# Antibody Fv variants against TusB

The target was the sulfurtransferase complex subunit TusB from Gammaproteobacteria.

Target sequence: MQLHILNSSASLSRCQSSISDTDSIILIEDAVVLSTSILQKVSASIAVFALNDDLARRGINPPDRIKALSFSEFVDLCADHTQCLSW

Starting Fv, numbered sequentially along each chain: VH: QVQLQQSGPRLVRPSQTLSLTCAISGDSISSGVSILSWIRQSPSRGLEWLGRTYVNIIVKDDYAVSVKSRITVNPDTSRNQFTLQLNSVTPEDTALYYCARLKFTKTEELTVKGYWGQGTLVTVSS VL: QSALTQPASVSGSPGQSITISCTGTSSNIGAFIYVSWYQQHPDKAPKVLLYEVNYRPSGVSSRFSGSKSGNTASLTISGLQAEDQADYHCSSYSDDNETVFGGGTKLTVL

A model of the two together, with the target as the first chain:
Amino acid sequence: MQLHILNSSASLSRCQSSISDTDSIILIEDAVVLSTSILQKVSASIAVFALNDDLARRGINPPDRIKALSFSEFVDLCADHTQCLSW
Amino acid sequence: QVQLQQSGPRLVRPSQTLSLTCAISGDSISSGVSILSWIRQSPSRGLEWLGRTYVNIIVKDDYAVSVKSRITVNPDTSRNQFTLQLNSVTPEDTALYYCARLKFTKTEELTVKGYWGQGTLVTVSS
Amino acid sequence: QSALTQPASVSGSPGQSITISCTGTSSNIGAFIYVSWYQQHPDKAPKVLLYEVNYRPSGVSSRFSGSKSGNTASLTISGLQAEDQADYHCSSYSDDNETVFGGGTKLTVL
Repeated sequence: MQLHILNSSASLSRCQSSISDTDSIILIEDAVVLSTSILQKVSASIAVFALNDDLARRGINPPDRIKALSFSEFVDLCADHTQCLSW
Repeated sequence: QVQLQQSGPRLVRPSQTLSLTCAISGDSISSGVSILSWIRQSPSRGLEWLGRTYVNIIVKDDYAVSVKSRITVNPDTSRNQFTLQLNSVTPEDTALYYCARLKFTKTEELTVKGYWGQGTLVTVSS
Repeated sequence: QSALTQPASVSGSPGQSITISCTGTSSNIGAFIYVSWYQQHPDKAPKVLLYEVNYRPSGVSSRFSGSKSGNTASLTISGLQAEDQADYHCSSYSDDNETVFGGGTKLTVL
């Protein structure tokens, strides 16, 4: 079970073929702009998160399915996965 | 116990590069997730955050807009330390410089610990 | 000068509770949960008291608590003790990925 960390608007296209149904995604930095479109591009079984400070800086309110995390919760999420991959 | 020990020059001439080192004793820099920061303090500006870098989590470094073109903060995990480089200094860079670490550790629950170095007074003058 | 506004000084007697305010804008405190508080005794480095508004790092007394409403964050010190006499600083994340500080508050006990 892997955590995919996306940090740009182009990150999803780089990782999409590598995501399995048991994986999770977190959107950070510029990738938080994907929060409006990513749910239509990944399986419903994949948990999607976004870092709150990056959302707030850009004035983005994510859909309810995307959970906004504090930095502390982001660290906790990383610790709960066997591997973290940055794209 | 765990300490951040600063070292570096006390006097730097204008246009030169200021280099400061923050060594960690009593703990590994690679233990847990860390936010490593440099902050300076002067009577005229108070506390001023300069930049941060991360260890064991892949997040871009952030730098203050006022110094972004001149600054680098680098972890050096093999020497258990991190550094500040500030290029092209002017007398306005005269300040008391601090390093800081915010450490996150997960065992059963998340624990956060904060550490600051003792400070290094740096004077920039001809 | 300071991006965040703090009162220059606050005083209180031992055993009292006091509150220090930190007022910013919708571009910093109003937008971000990353509000921190620091204690600085004379000639010493600052020490982190609170992270993320009200998260208390290991080793920090439960007498320190924080809150945020709108563009204003608050540090409350309950059961004031002589050793609480120090300068207190706030910081917040801001729109441009920076951390900005308040001007500091001198707390006098007694």

All structures and binding effects here, however plausible, were computed rather than measured.

## Mutant 1: VH phenylalanine 104 to asparagine, VL phenylalanine 32 to isoleucine, VL tyrosine 51 to phenylalanine

The starting Fv, the first parent, had no reliable pose from which to read contacts. The complex bearing these swaps was predicted to be looser than the parent's. Its pose was also uncertain, leaving the decline unexplained.

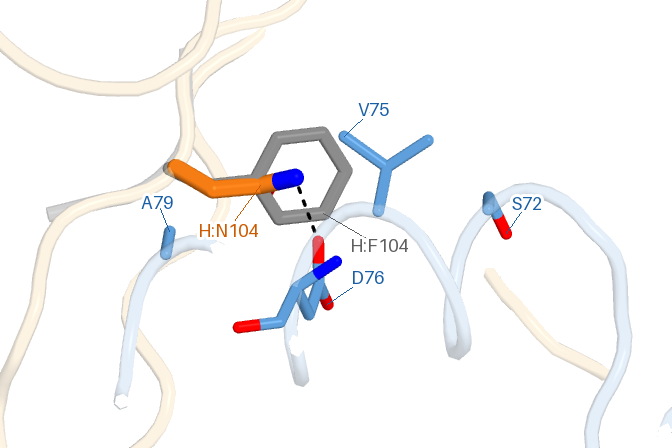
VH phenylalanine 104 to asparagine, with the old binder overlaid on the new pose, the old side chain gray, the new orange, and target Ser72, Val75, Asp76 and Ala79 blue. Only one of the repeated predictions is pictured each time, with dashes for its possible hydrogen bonds; the text goes by what most predictions agree on, which may be fewer bonds.

## Mutant 2: VL tyrosine 51 to histidine

This framework tyrosine had no assignable contacts. The binder carrying histidine far outperformed the parent in predicted binding and replaced it. A credible pose emerged, with VL His51 grazing target Ser72, though so light a contact hardly explained the gain.

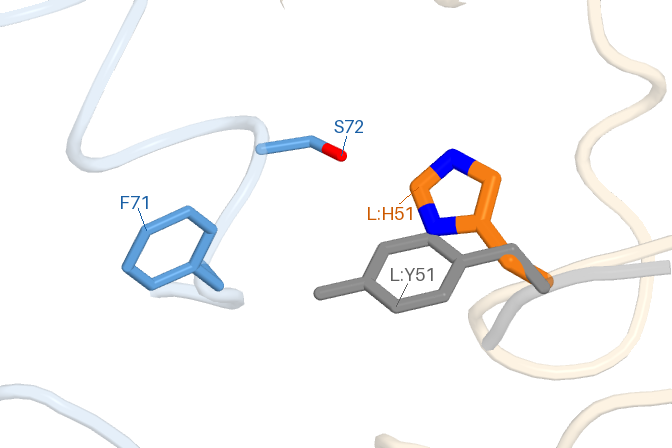
VL tyrosine 51 to histidine, beside target Phe71 and Ser72.

## Mutant 3: VH valine 55 to leucine, valine 59 to methionine, glutamate 109 to lysine

VH Val59 had brushed target Glu29, Phe71 and Phe74, while the other two made no lasting contact. In this mutant, predicted recognition was poorer than in the parent, which was kept. The pose became unreliable, so no single swap could be blamed.

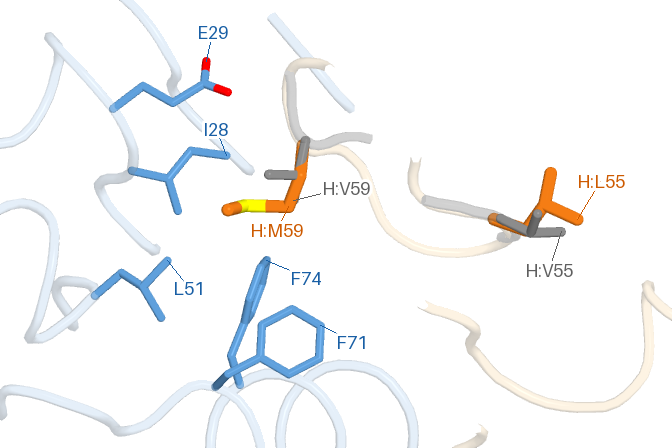
VH valine 59 to methionine and valine 55 to leucine, near target Glu29, Phe71 and Phe74.

## Mutant 4: VL tyrosine 34 to aspartate

In CDR-L1, VL Tyr34 had hydrogen-bonded through its backbone to target Asp53. With aspartate, computed affinity improved greatly, and this mutant became the parent. The backbone bond persisted, and VL His51 gained a hydrogen bond to target Ser72. Removing the bulky ring may have let neighbouring residues seat better.

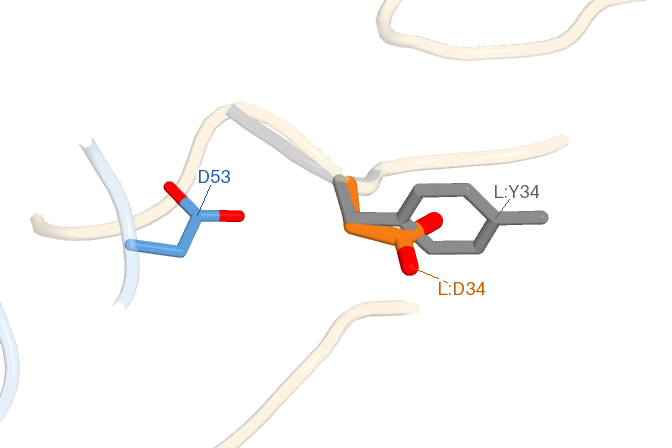
VL tyrosine 34 to aspartate, beside target Asp53.

## Mutant 5: VH phenylalanine 104 to histidine, VL phenylalanine 32 to threonine, VL aspartate 95 to glycine

VH Phe104 had rested against target Phe71, Ser72 and Val75, and VL Phe32 against target Asp53, Ala56 and Arg57. VL Asp95 had skimmed that arginine. The resulting complex was predicted to be far looser, and the parent stayed.

VH His104 kept the same partners, but VL Thr32 traded its packing for a hydrogen bond to target Asp53. VL Ile33 and Asp34 lost their backbone bonds to that aspartate, and VL Ile33 left target Asn52. A disturbed CDR-L1 was a plausible cause, although no swap was isolated.

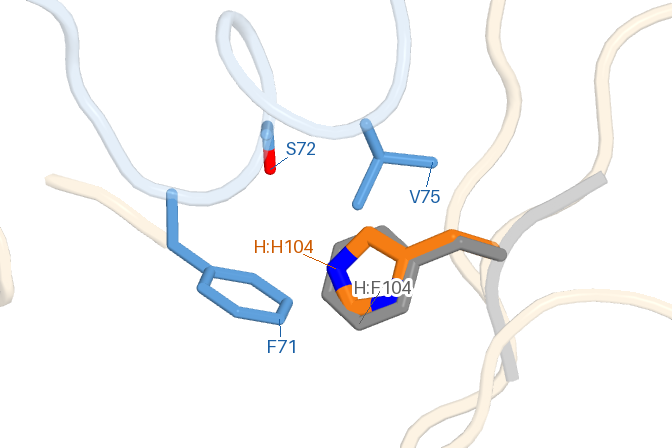
VH phenylalanine 104 to histidine, beside target Phe71, Ser72 and Val75.

## Mutant 6: VH lysine 106 to arginine

In CDR-H3, VH Lys106 had formed salt bridges with target Asp76 and Asp80 and lain against Asp76 and Ala79. The binder carrying arginine roughly matched the parent in modelled binding and was not kept. Arginine preserved the bridges and added a hydrogen bond to the backbone of target Asp76. Either cation seemed to suit this acidic patch.

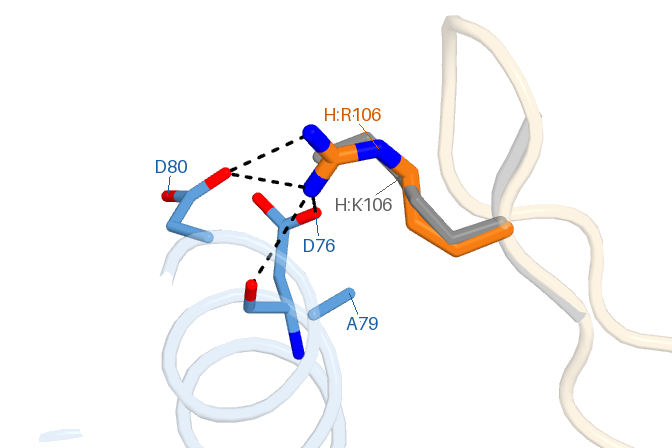
VH lysine 106 to arginine, beside target Asp76, Ala79 and Asp80.

## Mutant 7: VH asparagine 56 to glycine, VH isoleucine 57 to valine, VL alanine 31 to arginine

VH Asn56 had no stable contact, VH Ile57 had leaned on target Phe71 and Phe74, and VL Ala31 had grazed target Asn52, Asp53 and Ala56. Predicted recognition was about equal to that of the parent, which stayed.

VH Val57 met target Phe74 and Cys78 and bonded through its backbone to Ser86, while VL Arg31 lay against target Ala56. VH Val33 and Ile58 picked up target Phe71 and Phe74, respectively, and VH Lys60 exchanged its backbone bond to target Glu29 for a salt bridge. Gains and losses may have cancelled.

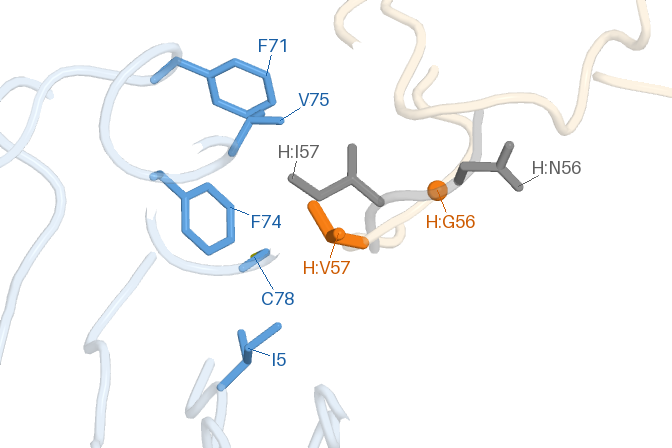
VH isoleucine 57 to valine and asparagine 56 to glycine, near target Phe71, Phe74 and Cys78.

## Mutant 8: VL tyrosine 55 to lysine

This CDR-L2 tyrosine had no persistent target contact. Computed affinity held steady, and the parent was retained. Lysine was equally unengaged, suggesting a tolerant position. Elsewhere, VH Ile58 reached target Ser86, VH Leu110 left target Val75, and VL His51 lost its bond to target Ser72.

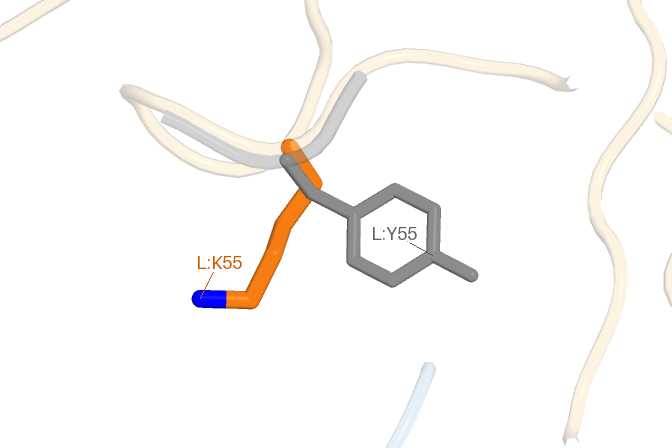
VL tyrosine 55 to lysine, with no target residue near enough to draw.

## Mutant 9: VL tyrosine 93 to leucine

In CDR-L3, VL Tyr93 had pressed against target Asp53 and hydrogen-bonded to Arg57. The complex bearing leucine was predicted to be tighter, making this mutant the parent. Leucine kept the packing and gave up the bond, so the contacts did not explain the gain.

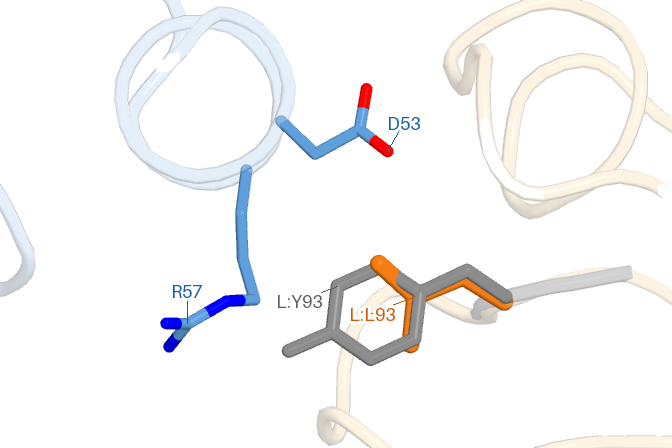
VL tyrosine 93 to leucine, beside target Asp53 and Arg57.

## Mutant 10: VL histidine 51 to tyrosine

VL His51 had hydrogen-bonded to target Ser72. The binder with tyrosine restored about matched the parent in predicted binding, and histidine stayed. Tyrosine only brushed target Phe71 and Ser72, and VH Leu110 left target Val75. Histidine's earlier advantage apparently depended on a background that had since changed at VL positions 34 and 93.

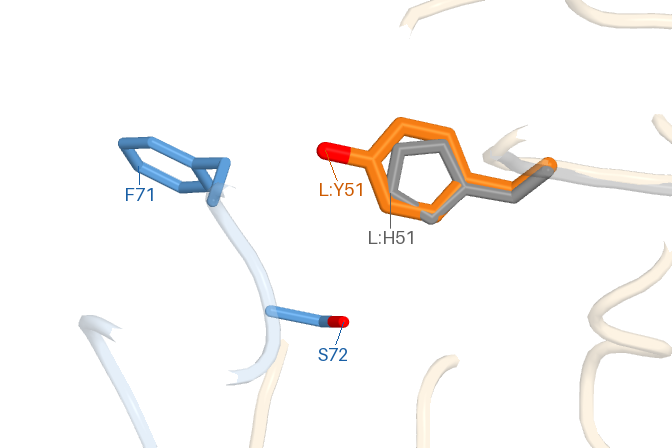
VL histidine 51 to tyrosine, beside target Phe71 and Ser72.

## Mutant 11: VH valine 33 to leucine, VL alanine 31 to lysine, VL isoleucine 33 to asparagine

VH Val33 had contacted target Val75, and VL Ala31 had skimmed target Asn52, Asp53 and Ala56. VL Ile33 had sat against target Asn52 and Ser70, its backbone bonded to Asp53. Modelled recognition was far poorer than in the parent, which was kept.

VH Leu33 added target Phe71 and VL Lys31 met target Ala56, but VL Asn33 merely grazed target Asp53. Packing was also lost between VH Ile57 and target Phe71, VH Leu110 and target Asp76, and VL Phe32 and target Ala56. Polar asparagine may have unseated CDR-L1, though the other swaps could have contributed.

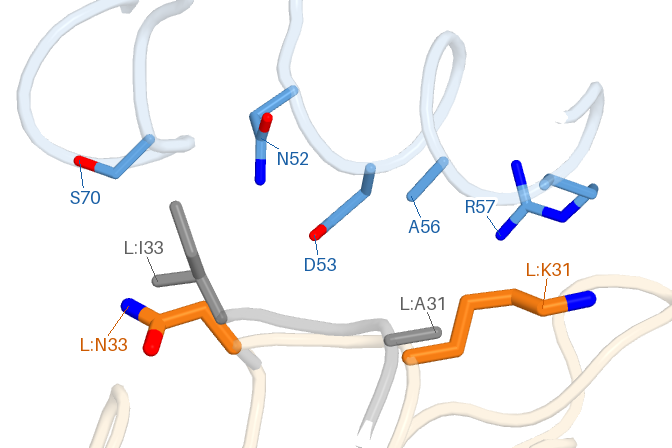
VL isoleucine 33 to asparagine and alanine 31 to lysine, near target Asn52, Asp53, Ala56 and Ser70.

## Mutant 12: VH isoleucine 57 to valine, isoleucine 58 to tryptophan, valine 59 to serine

In CDR-H2, VH Ile57 had covered target Phe71 and Phe74, and VH Ile58 target Ser86. VH Val59 had brushed those rings and target Glu29. Predicted affinity declined sharply, and the parent stayed.

VH Val57 kept both rings, VH Trp58 moved onto target Ile28, Leu51, Phe71 and Phe74, and VH Ser59 disengaged. VH Lys60 lost its backbone bond to target Glu29, while VH Leu110 and VL Asn97 lost packing against target Asp76 and Arg57, respectively. Tryptophan's bulk or serine's polarity may have shifted the fit.

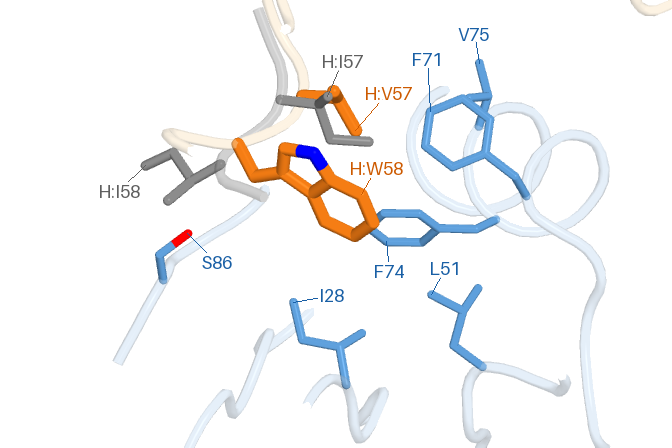
VH isoleucine 58 to tryptophan and isoleucine 57 to valine, near target Ile28, Leu51, Phe71, Phe74 and Ser86.

## Mutant 13: VH lysine 106 to arginine, VL alanine 31 to arginine, VL serine 94 to threonine

VH Lys106 had bridged target Asp76 and Asp80 and contacted Ala79. VL Ala31 had grazed target Asn52, Asp53 and Ala56, and VL Ser94 target Arg57. The complex bearing these swaps was predicted to be tighter, and all were carried forward.

VH Arg106 kept lysine's partners, VL Arg31 rested on target Ala56, and the VL Thr94 backbone bonded to target Arg57, while VH Leu110 left target Asp76. Both arginines had appeared in neutral mutants, which hinted at threonine's contribution without isolating it.

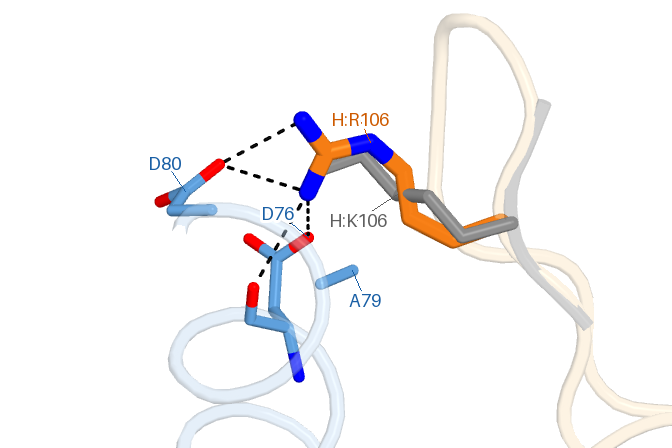
VH lysine 106 to arginine, beside target Asp76, Ala79 and Asp80.

## Mutant 14: VL aspartate 95 to tyrosine

The VL Asp95 backbone had hydrogen-bonded to target Arg57. The binder carrying tyrosine roughly matched the parent in computed binding and was set aside. Tyrosine kept that bond, lay against the arginine and bonded to its backbone, while VL Arg31 bonded to the backbone of target Ala56. The cost of shedding water may have offset these additions.

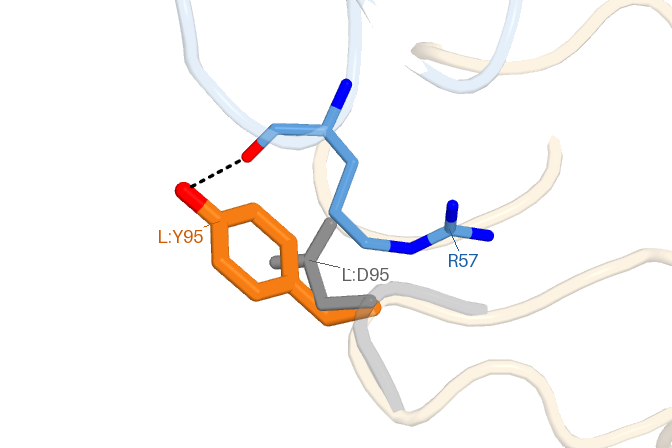
VL aspartate 95 to tyrosine, beside target Arg57.

## Mutant 15: VL leucine 93 to tyrosine

VL Leu93 had rested on target Asp53. With tyrosine restored, predicted recognition about equalled the parent's, and leucine stayed. Tyrosine packed similarly, while VL Asp95 lost its backbone bond to target Arg57. Leucine's earlier advantage therefore seemed to depend on context.

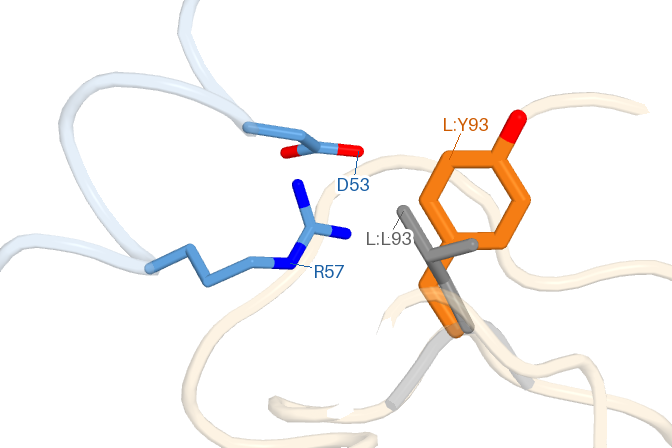
VL leucine 93 to tyrosine, beside target Asp53 and Arg57.

## The best design and what the predictions favored

Mutant 13 ranked best, with predicted binding far above the start. It carried VH Arg106 and VL Arg31, Asp34, His51, Leu93 and Thr94.

Final sequence: VH: QVQLQQSGPRLVRPSQTLSLTCAISGDSISSGVSILSWIRQSPSRGLEWLGRTYVNIIVKDDYAVSVKSRITVNPDTSRNQFTLQLNSVTPEDTALYYCARLKFTRTEELTVKGYWGQGTLVTVSS VL: QSALTQPASVSGSPGQSITISCTGTSSNIGRFIDVSWYQQHPDKAPKVLLHEVNYRPSGVSSRFSGSKSGNTASLTISGLQAEDQADYHCSSLTDDNETVFGGGTKLTVL

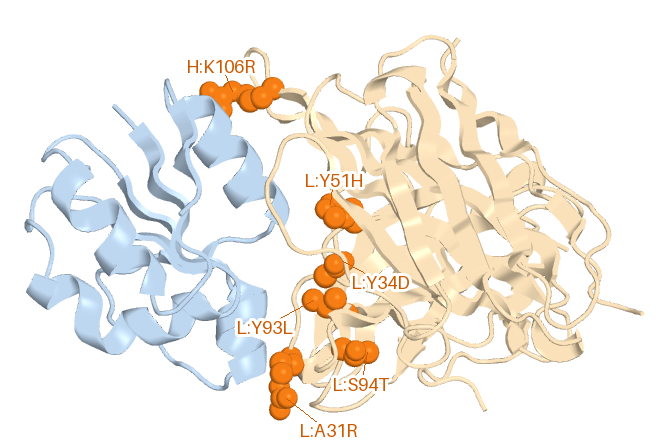
The final complex, with the target pale blue, the binder pale orange and side chains differing from the start as orange spheres.

The predictions favored hydrophobic cover for target Phe71, Phe74 and Val75, supplied by VH Val33, Ile35, Tyr54, Ile57, Phe104 and Leu110. Further along that helix, target Asp76 and Asp80 paired with either lysine or arginine at VH position 106. Near its start, target Ser72 took hydrogen bonds from polar VL His51 and Glu52, the latter also bonding to target Ser70.

Around target Asn52 to Arg57, the models favored aromatic VL Phe32, aliphatic VL Ile33, and aspartate over tyrosine at VL position 34. Backbone bonds tied CDR-L1 to target Asp53 and CDR-L3 to target Arg57. VL positions 51, 55, 93 and 95 tolerated the alternatives tried in later parents.

The predictions disfavored combinations that put small polar residues at VL position 32 or 33, or added bulk at VH position 58 or 59. Extra contacts alone were no guarantee of better predicted binding.